User: An aspartate on a short helix of the target meets both CDR2 and CDR3 of this nanobody. The target is a gammaproteobacterial protein containing a microcin J25-processing protein McjB C-terminal domain.

Target sequence: MKDSIIVDIRKVRTALESFDKSDFHYKTCFYKCLDGFPSGCCGDTSNLLGLFLKTAYGKDSLYVSGKGLGNNREKSHAWLLYDDYIIDITADQFNSIGYNLDKVIVSKSSDFHESFSRIDRHEINYDSLCKTPIAGVLHKVNERIRSRRL

Starting nanobody: QVQLVESVGGLVQPGDSLRLSCAASGPTFDNYNVAWFRQVPGKEREFVSHIYTNGKAKYADSVEGRFTISRDSAKRTVYLQMNTLAPEDTAAYYCAARLPLGTSDFSPEKFSSWGQGTLVTVSS

Computed backbone of the complex, before any changes:
């Protein structure tokens, strides 16, 4: 993976952190999350990042969902596969329960993501996604990246 | 925070077997990955074996086929069965634990909890 793509992924994470919840569309998890980004935002963030990578670089991502973290059958999470890389910019939400995860994970091999017992993968429907509030959030993220020279 | 205690090691002859155990205390042991490291005085700790929460195992090339790592969640214990021991296996053996990382880096500095170590001596 090119370093410039990794830098852009970091800029997306930084931009998302820079907003107040009230800046986001009310139907998104970014607005609804009780404890603030990244908590509870893994699905919407994964879709947003997938749309970002598609629009910026023209390549598809797989949306990945995992359920059952270790012995906790109810704990779920979402991330991307992109060019055989695991990309996850919300895993650090689990640090509140004792994990020590980076804000931005870009890796071909990840013990954390291997810890989910049930994995499902699907292609992102970009045409549908562009008709949701996620497209608006991506526009805000891109504006923030440009305006702060992130 | 998990606390770890290794079983007593031993003095054995070449070709003998020995089983080490690593007993864990503290909350959420079942969420921890556990590894064994070994250290010869004057050298850095060397990765030996690792067991994931789901029971999958990895081994250093030098011990694969001779050593077997296993875990017993009910007893909160990880075992290292060491078969066909040779003088080069002489070392202090340490168990270590961590919650899974976003990588698969087995460097000792990536582990947060350590046992006190136990000496295994294989006479020449």

How do they fit together?

Advisor: All structures and binding effects here come from computation, not measurement. With each chain numbered sequentially, that aspartate is D111. It forms a salt bridge with binder R98 and hydrogen bonds with binder Y52 and S104. Nearby, target E114 pairs with binder K56, and target N71 meets D30 in CDR1. Each trial is compared with the reference, the best design so far.

User: Should P100H, in the binder's CDR3, be considered a downgrade from the reference?

Advisor: Yes, a large predicted downgrade. P100 nestles against target Y99, D111 and F112, whereas the histidine variant cannot be placed reliably on the target. Proline's compact ring probably both fits this spot and holds the loop in shape.

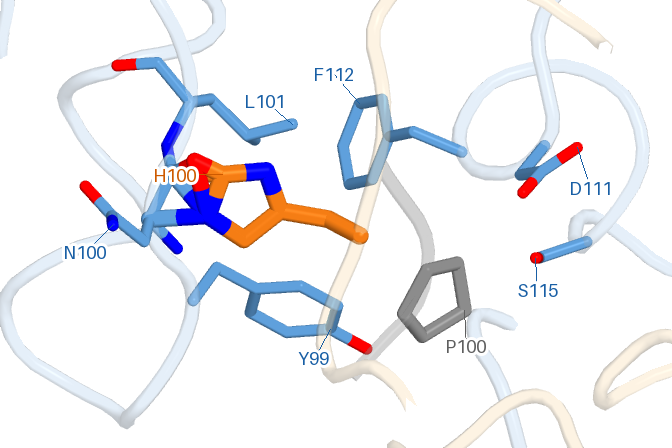
P100H, with the old side chain in gray, the new one in orange and target residues, including Y99, D111 and F112, in blue. The close-ups each come from a single predicted structure, whose polar contacts are dashed; a bond that most other predictions lack is treated as absent in the text.

User: Would L101M, next along the loop, likely compromise the binder's hold?

Advisor: Unlikely; the predicted hold stays about the same. Binder L101 hydrogen bonds to target D111 and F112, backbone to backbone. Methionine keeps those bonds and adds a backbone bond to target S110. Main-chain contacts may explain the tolerance, and leucine stays.

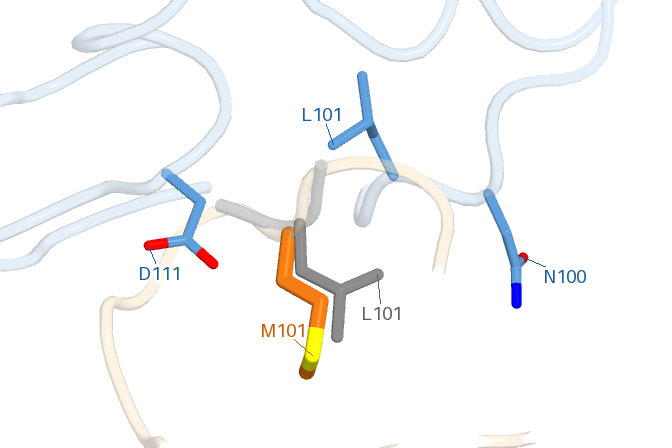
L101M beside target N100, L101 and D111.

User: Would you expect G102N to help the binder engage the target?

Advisor: No, it should hinder engagement severely. The backbone of G102 in CDR3 hydrogen bonds to target S110, but asparagine leaves no dependable binding pose. The loop may need glycine's small size or its unusual backbone angles.

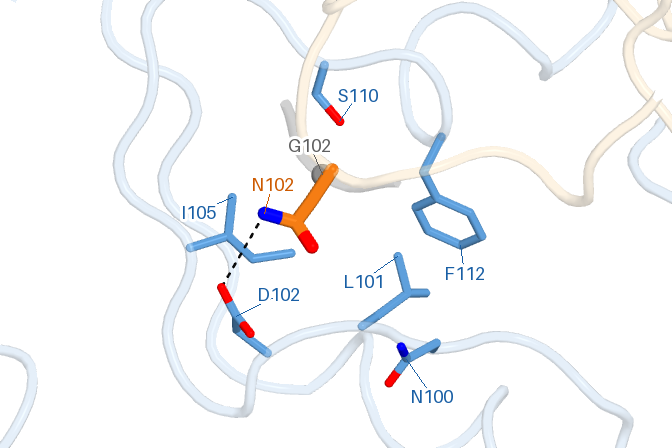
G102N near target I105, S110 and F112.

User: Pick the right word for P100R binding: stronger or weaker?

Advisor: Weaker, by a wide predicted margin. Arginine might seem suited to acidic target D111, yet proline's packing there gives way to no convincing arrangement. Charge apparently cannot substitute for shape.

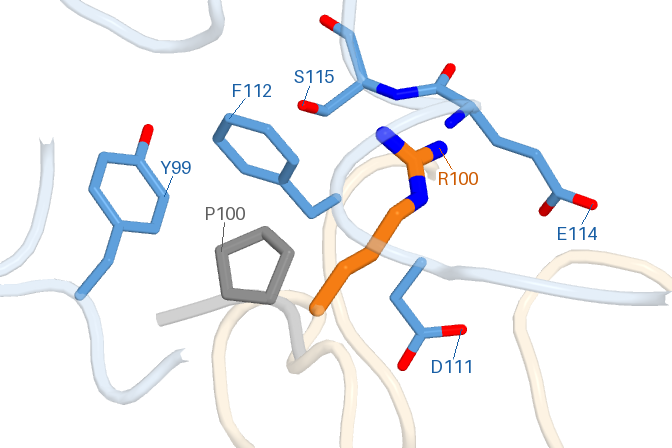
P100R with target Y99, D111, F112 and E114.

User: Tell me if D30E/L99K compromises binding.

Advisor: No, predicted binding is intact and about equal. In CDR1, E30 still rests on target N71 but loses aspartate's hydrogen bond to it. In CDR3, K99 keeps leucine's contact with target G98 and adds a bond to its backbone, while binder G102 gains one to target S107. Gains and losses may cancel, and neither substitution is kept.

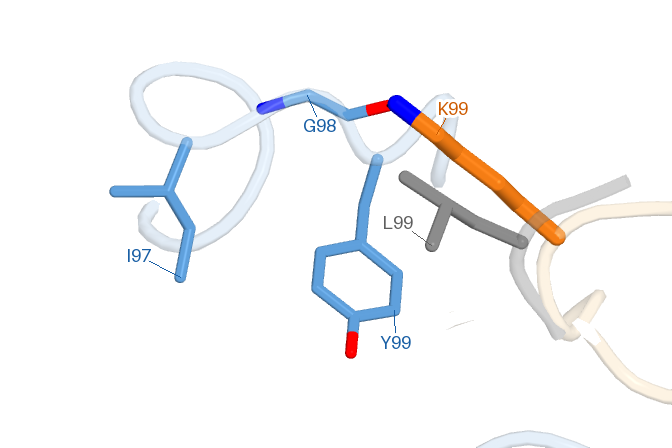
L99K beside target I97, G98 and Y99.

User: Does P100F count as a downgrade?

Advisor: Yes, a steep one in the predictions. Phenylalanine could in principle pack against target Y99 and F112 as proline does, but no reliable complex emerges. Histidine, arginine and phenylalanine are all larger than proline and all free up its backbone, so either could be the cause.

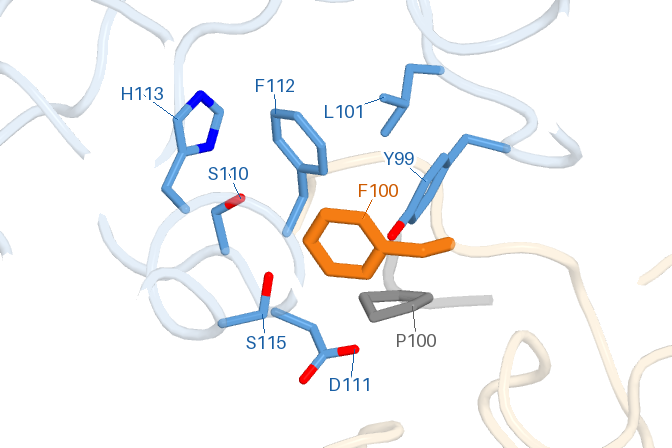
P100F among target Y99, D111 and F112.

User: Is G102L likely to loosen the binder's hold?

Advisor: Yes, the predicted hold suffers badly. Glycine's backbone bond to target S110 gives way to an unresolved pose. Polar and hydrophobic replacements fare alike, suggesting that having a side chain here is itself the problem.

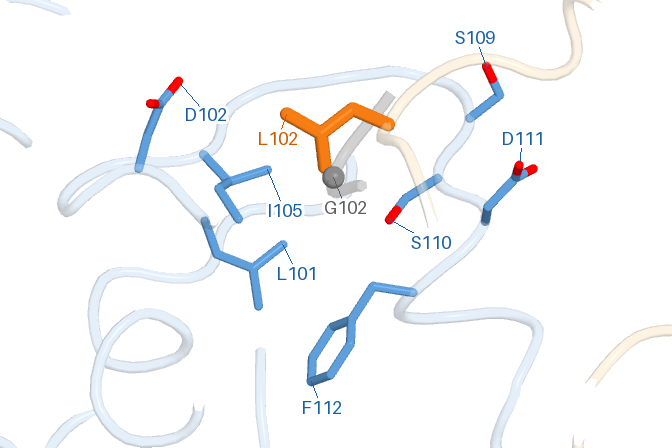
G102L near target I105, S110, D111 and F112.

User: Would you expect T28H/N31R, both in CDR1, to aid engagement?

Advisor: Yes, it should help, and this pair becomes the reference. N31 only brushes target G70, N71 and Y99, whereas R31 hydrogen bonds to the backbone of target I97. Neither threonine nor histidine at binder position 28 makes a lasting contact. This trial alone cannot divide the credit.

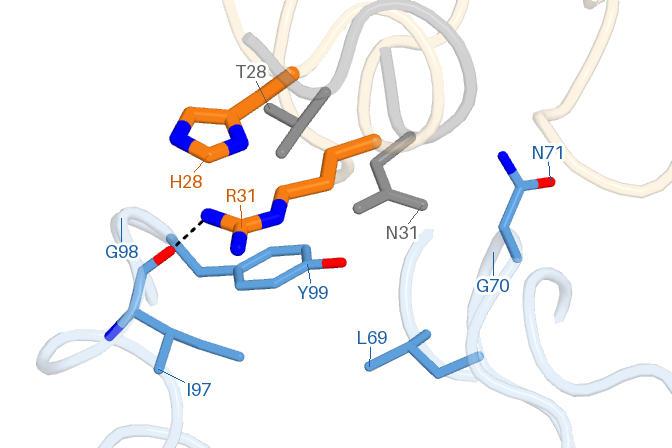
N31R and T28H near target N71, I97, G98 and Y99.

User: Is binding stronger or weaker with N54P, in CDR2?

Advisor: Neither; it is predicted to be about equal. Proline gives up asparagine's hydrogen bond to the backbone of target E114 and only grazes target N71. Binder D30 gains a backbone bond to N71, which may compensate. N54 stays.

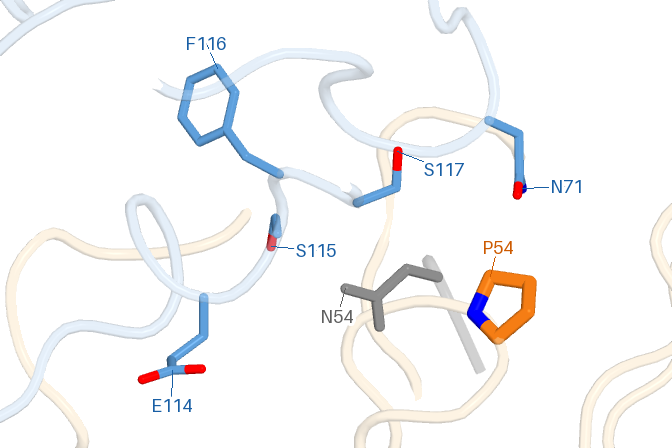
N54P with target N71, E114 and S115.

User: Tell me whether F106L compromises binding.

Advisor: No, modelled binding is essentially unchanged. F106 in CDR3 makes only glancing contact with target D111, and leucine makes no persistent contact, so there seems little to lose. The reference keeps phenylalanine.

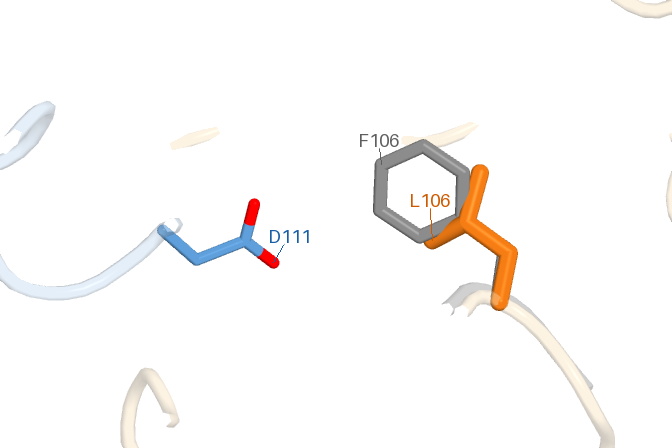
F106L near target D111.

User: Should N33R, in CDR1, be considered a downgrade?

Advisor: Yes, a predicted downgrade. N33 hardly reaches target D111 and S115. Arginine packs on D111 and hydrogen bonds to its backbone and to S115, but binder Y52 loses its own bond to D111. The long side chain may disturb an already well-served site.

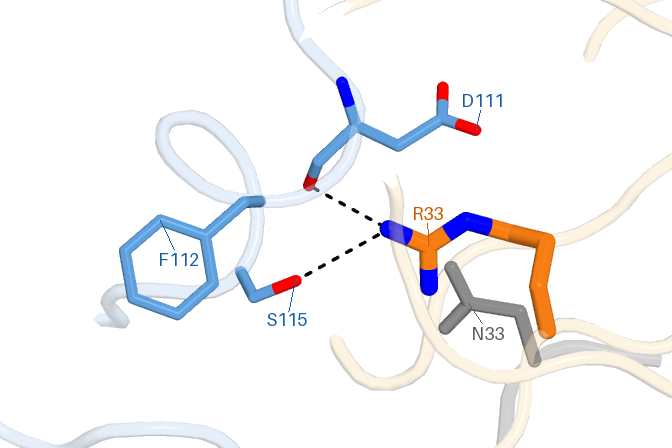
N33R with target D111, F112 and S115.

User: Would R31Y/S104Y likely compromise the hold?

Advisor: Yes, it is predicted to weaken greatly. R31 bonds to the backbone of target I97, while S104 in CDR3 lies against target S109 and hydrogen bonds to it and D111. With both tyrosines, no trustworthy pose is found. Bulky rings may crowd these polar contacts, but either substitution could be responsible.

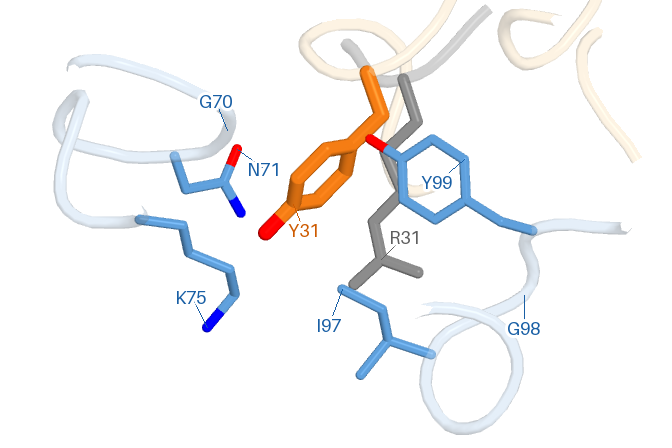
R31Y near target N71, I97, G98 and Y99.

User: Do you expect K56N/L101I to help engagement?

Advisor: No, it should hinder it. In CDR2, the salt bridge from K56 to target E114 dwindles to a faint contact with asparagine. I101 keeps the backbone bonds to target D111 and F112 and adds packing on D111, while binder L99 gains contact with target G98. The lost charge pair is a plausible cause, though neither substitution is tested alone.

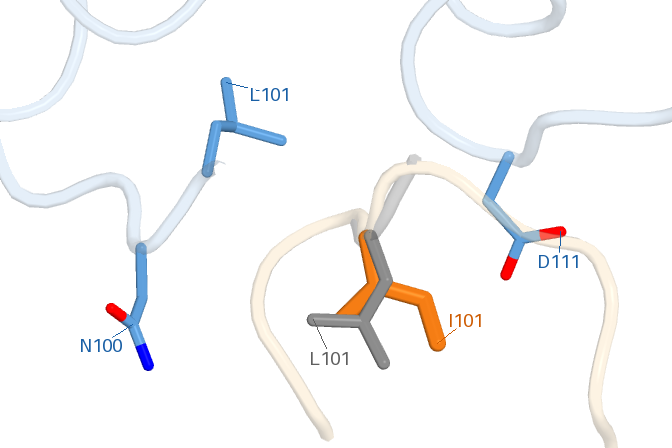
L101I beside target N100, L101 and D111.

User: Stronger or weaker with R31N?

Advisor: Much stronger in the predictions, making it the new reference. Like arginine, N31 bonds to the backbone of target I97, but it also hydrogen bonds to target Y99 and packs against it. Binder S104 loses a bond to target S109.

This restores the original asparagine, leaving T28H as the only difference from the start. Histidine therefore earns the credit for the net gain, perhaps by positioning CDR1 so that N31 fits more closely.

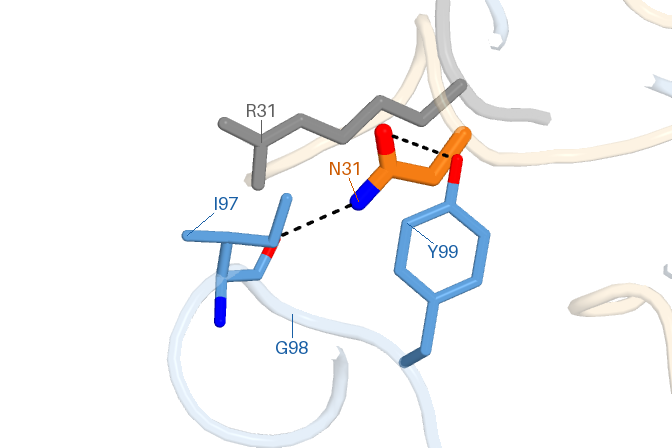
R31N with target I97, G98 and Y99.

User: Tell me if T53Y, in CDR2, compromises binding.

Advisor: Yes, predicted binding is compromised. T53 only skims target G70 and S115, whereas tyrosine packs on both and bonds to the S115 backbone. Binder D30 and N31 gain bonds to target N71, and binder L101 meets target N100. However, N31 loses its contacts with target I97 and Y99, suggesting that the ring shifts CDR1 out of a better position.

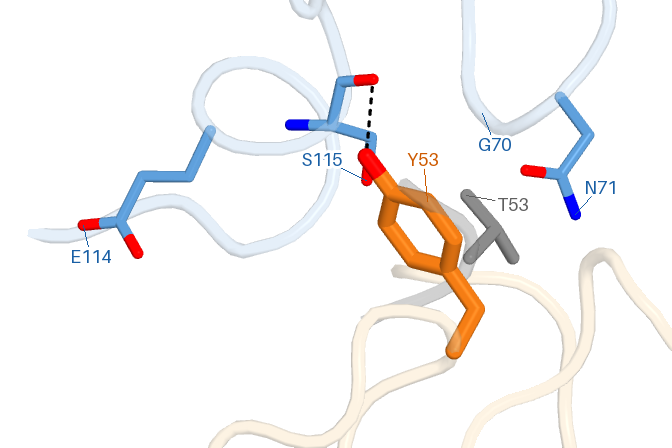
T53Y near target G70, N71, E114 and S115.

User: Is L99M a downgrade from the reference?

Advisor: Yes, a large predicted one. Methionine packs on target Y99 just as leucine now does, yet binder N31 again loses its hold on target I97 and Y99. The damage appears indirect, and the contacts do not show how it arises. Lysine was tolerated here alongside D30E, but in a design without that N31 arrangement.

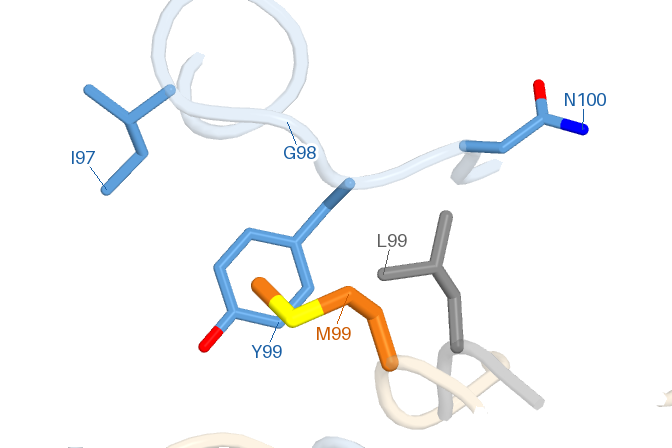
L99M beside target I97, G98, Y99 and N100.

User: Would T53S likely compromise the binder's hold?

Advisor: Unlikely; the predicted hold tightens, and serine is kept. Like threonine, it lightly touches target G70 and S115, and it also brushes N71. Such faint contacts do not explain the gain, but together with the tyrosine result they suggest that less bulk suits this position.

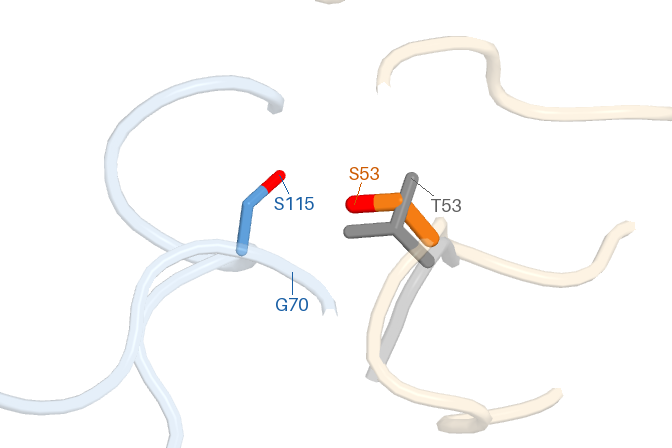
T53S with target G70 and S115.

User: Which design comes out best overall?

Advisor: The T28H/T53S variant, with a confidently modelled interface and far better predicted binding than the start. In this complex, binder H28 packs on target G98 and hydrogen bonds to the backbone of target I97.

Final nanobody: QVQLVESVGGLVQPGDSLRLSCAASGPHFDNYNVAWFRQVPGKEREFVSHIYSNGKAKYADSVEGRFTISRDSAKRTVYLQMNTLAPEDTAAYYCAARLPLGTSDFSPEKFSSWGQGTLVTVSS

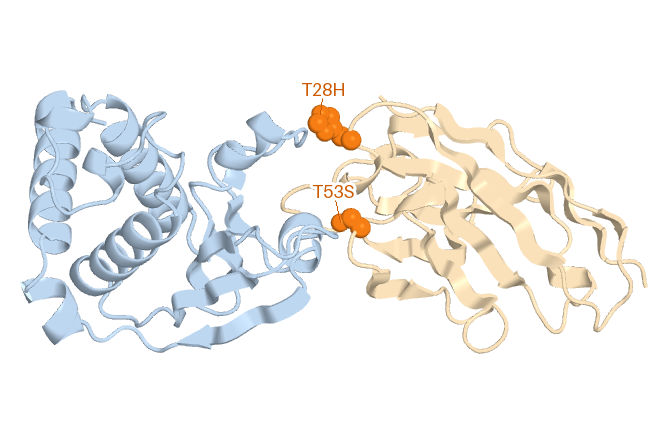
The whole final complex, with the target in pale blue, the binder in pale orange and side chains that differ from the start as orange spheres.

User: What does this target want from a binder?

Advisor: The predictions favor a closely fitting CDR3 around target D111 and F112. Binder P100 supplies compact packing, G102 stays free of a side chain, and the backbones of L101 and T103 pair with the target's. Position 101 also accepts methionine. Binder R98 offers D111 a positive charge, Y52 and S104 offer it hydroxyls, and K56 complements target E114.

Along target I97 to Y99, the predictions favor histidine at binder position 28 and a short hydrogen-bonding asparagine at 31, with leucine retained at 99. Position 53 does best with a small serine.

They disfavor larger residues at binder positions 100 and 102, arginine at 33, tyrosine at 53 and methionine at 99, as well as the R31Y/S104Y and K56N/L101I pairs. Above all, avoid adding contacts at the expense of established ones, such as Y52 with target D111 or N31 with target I97 and Y99.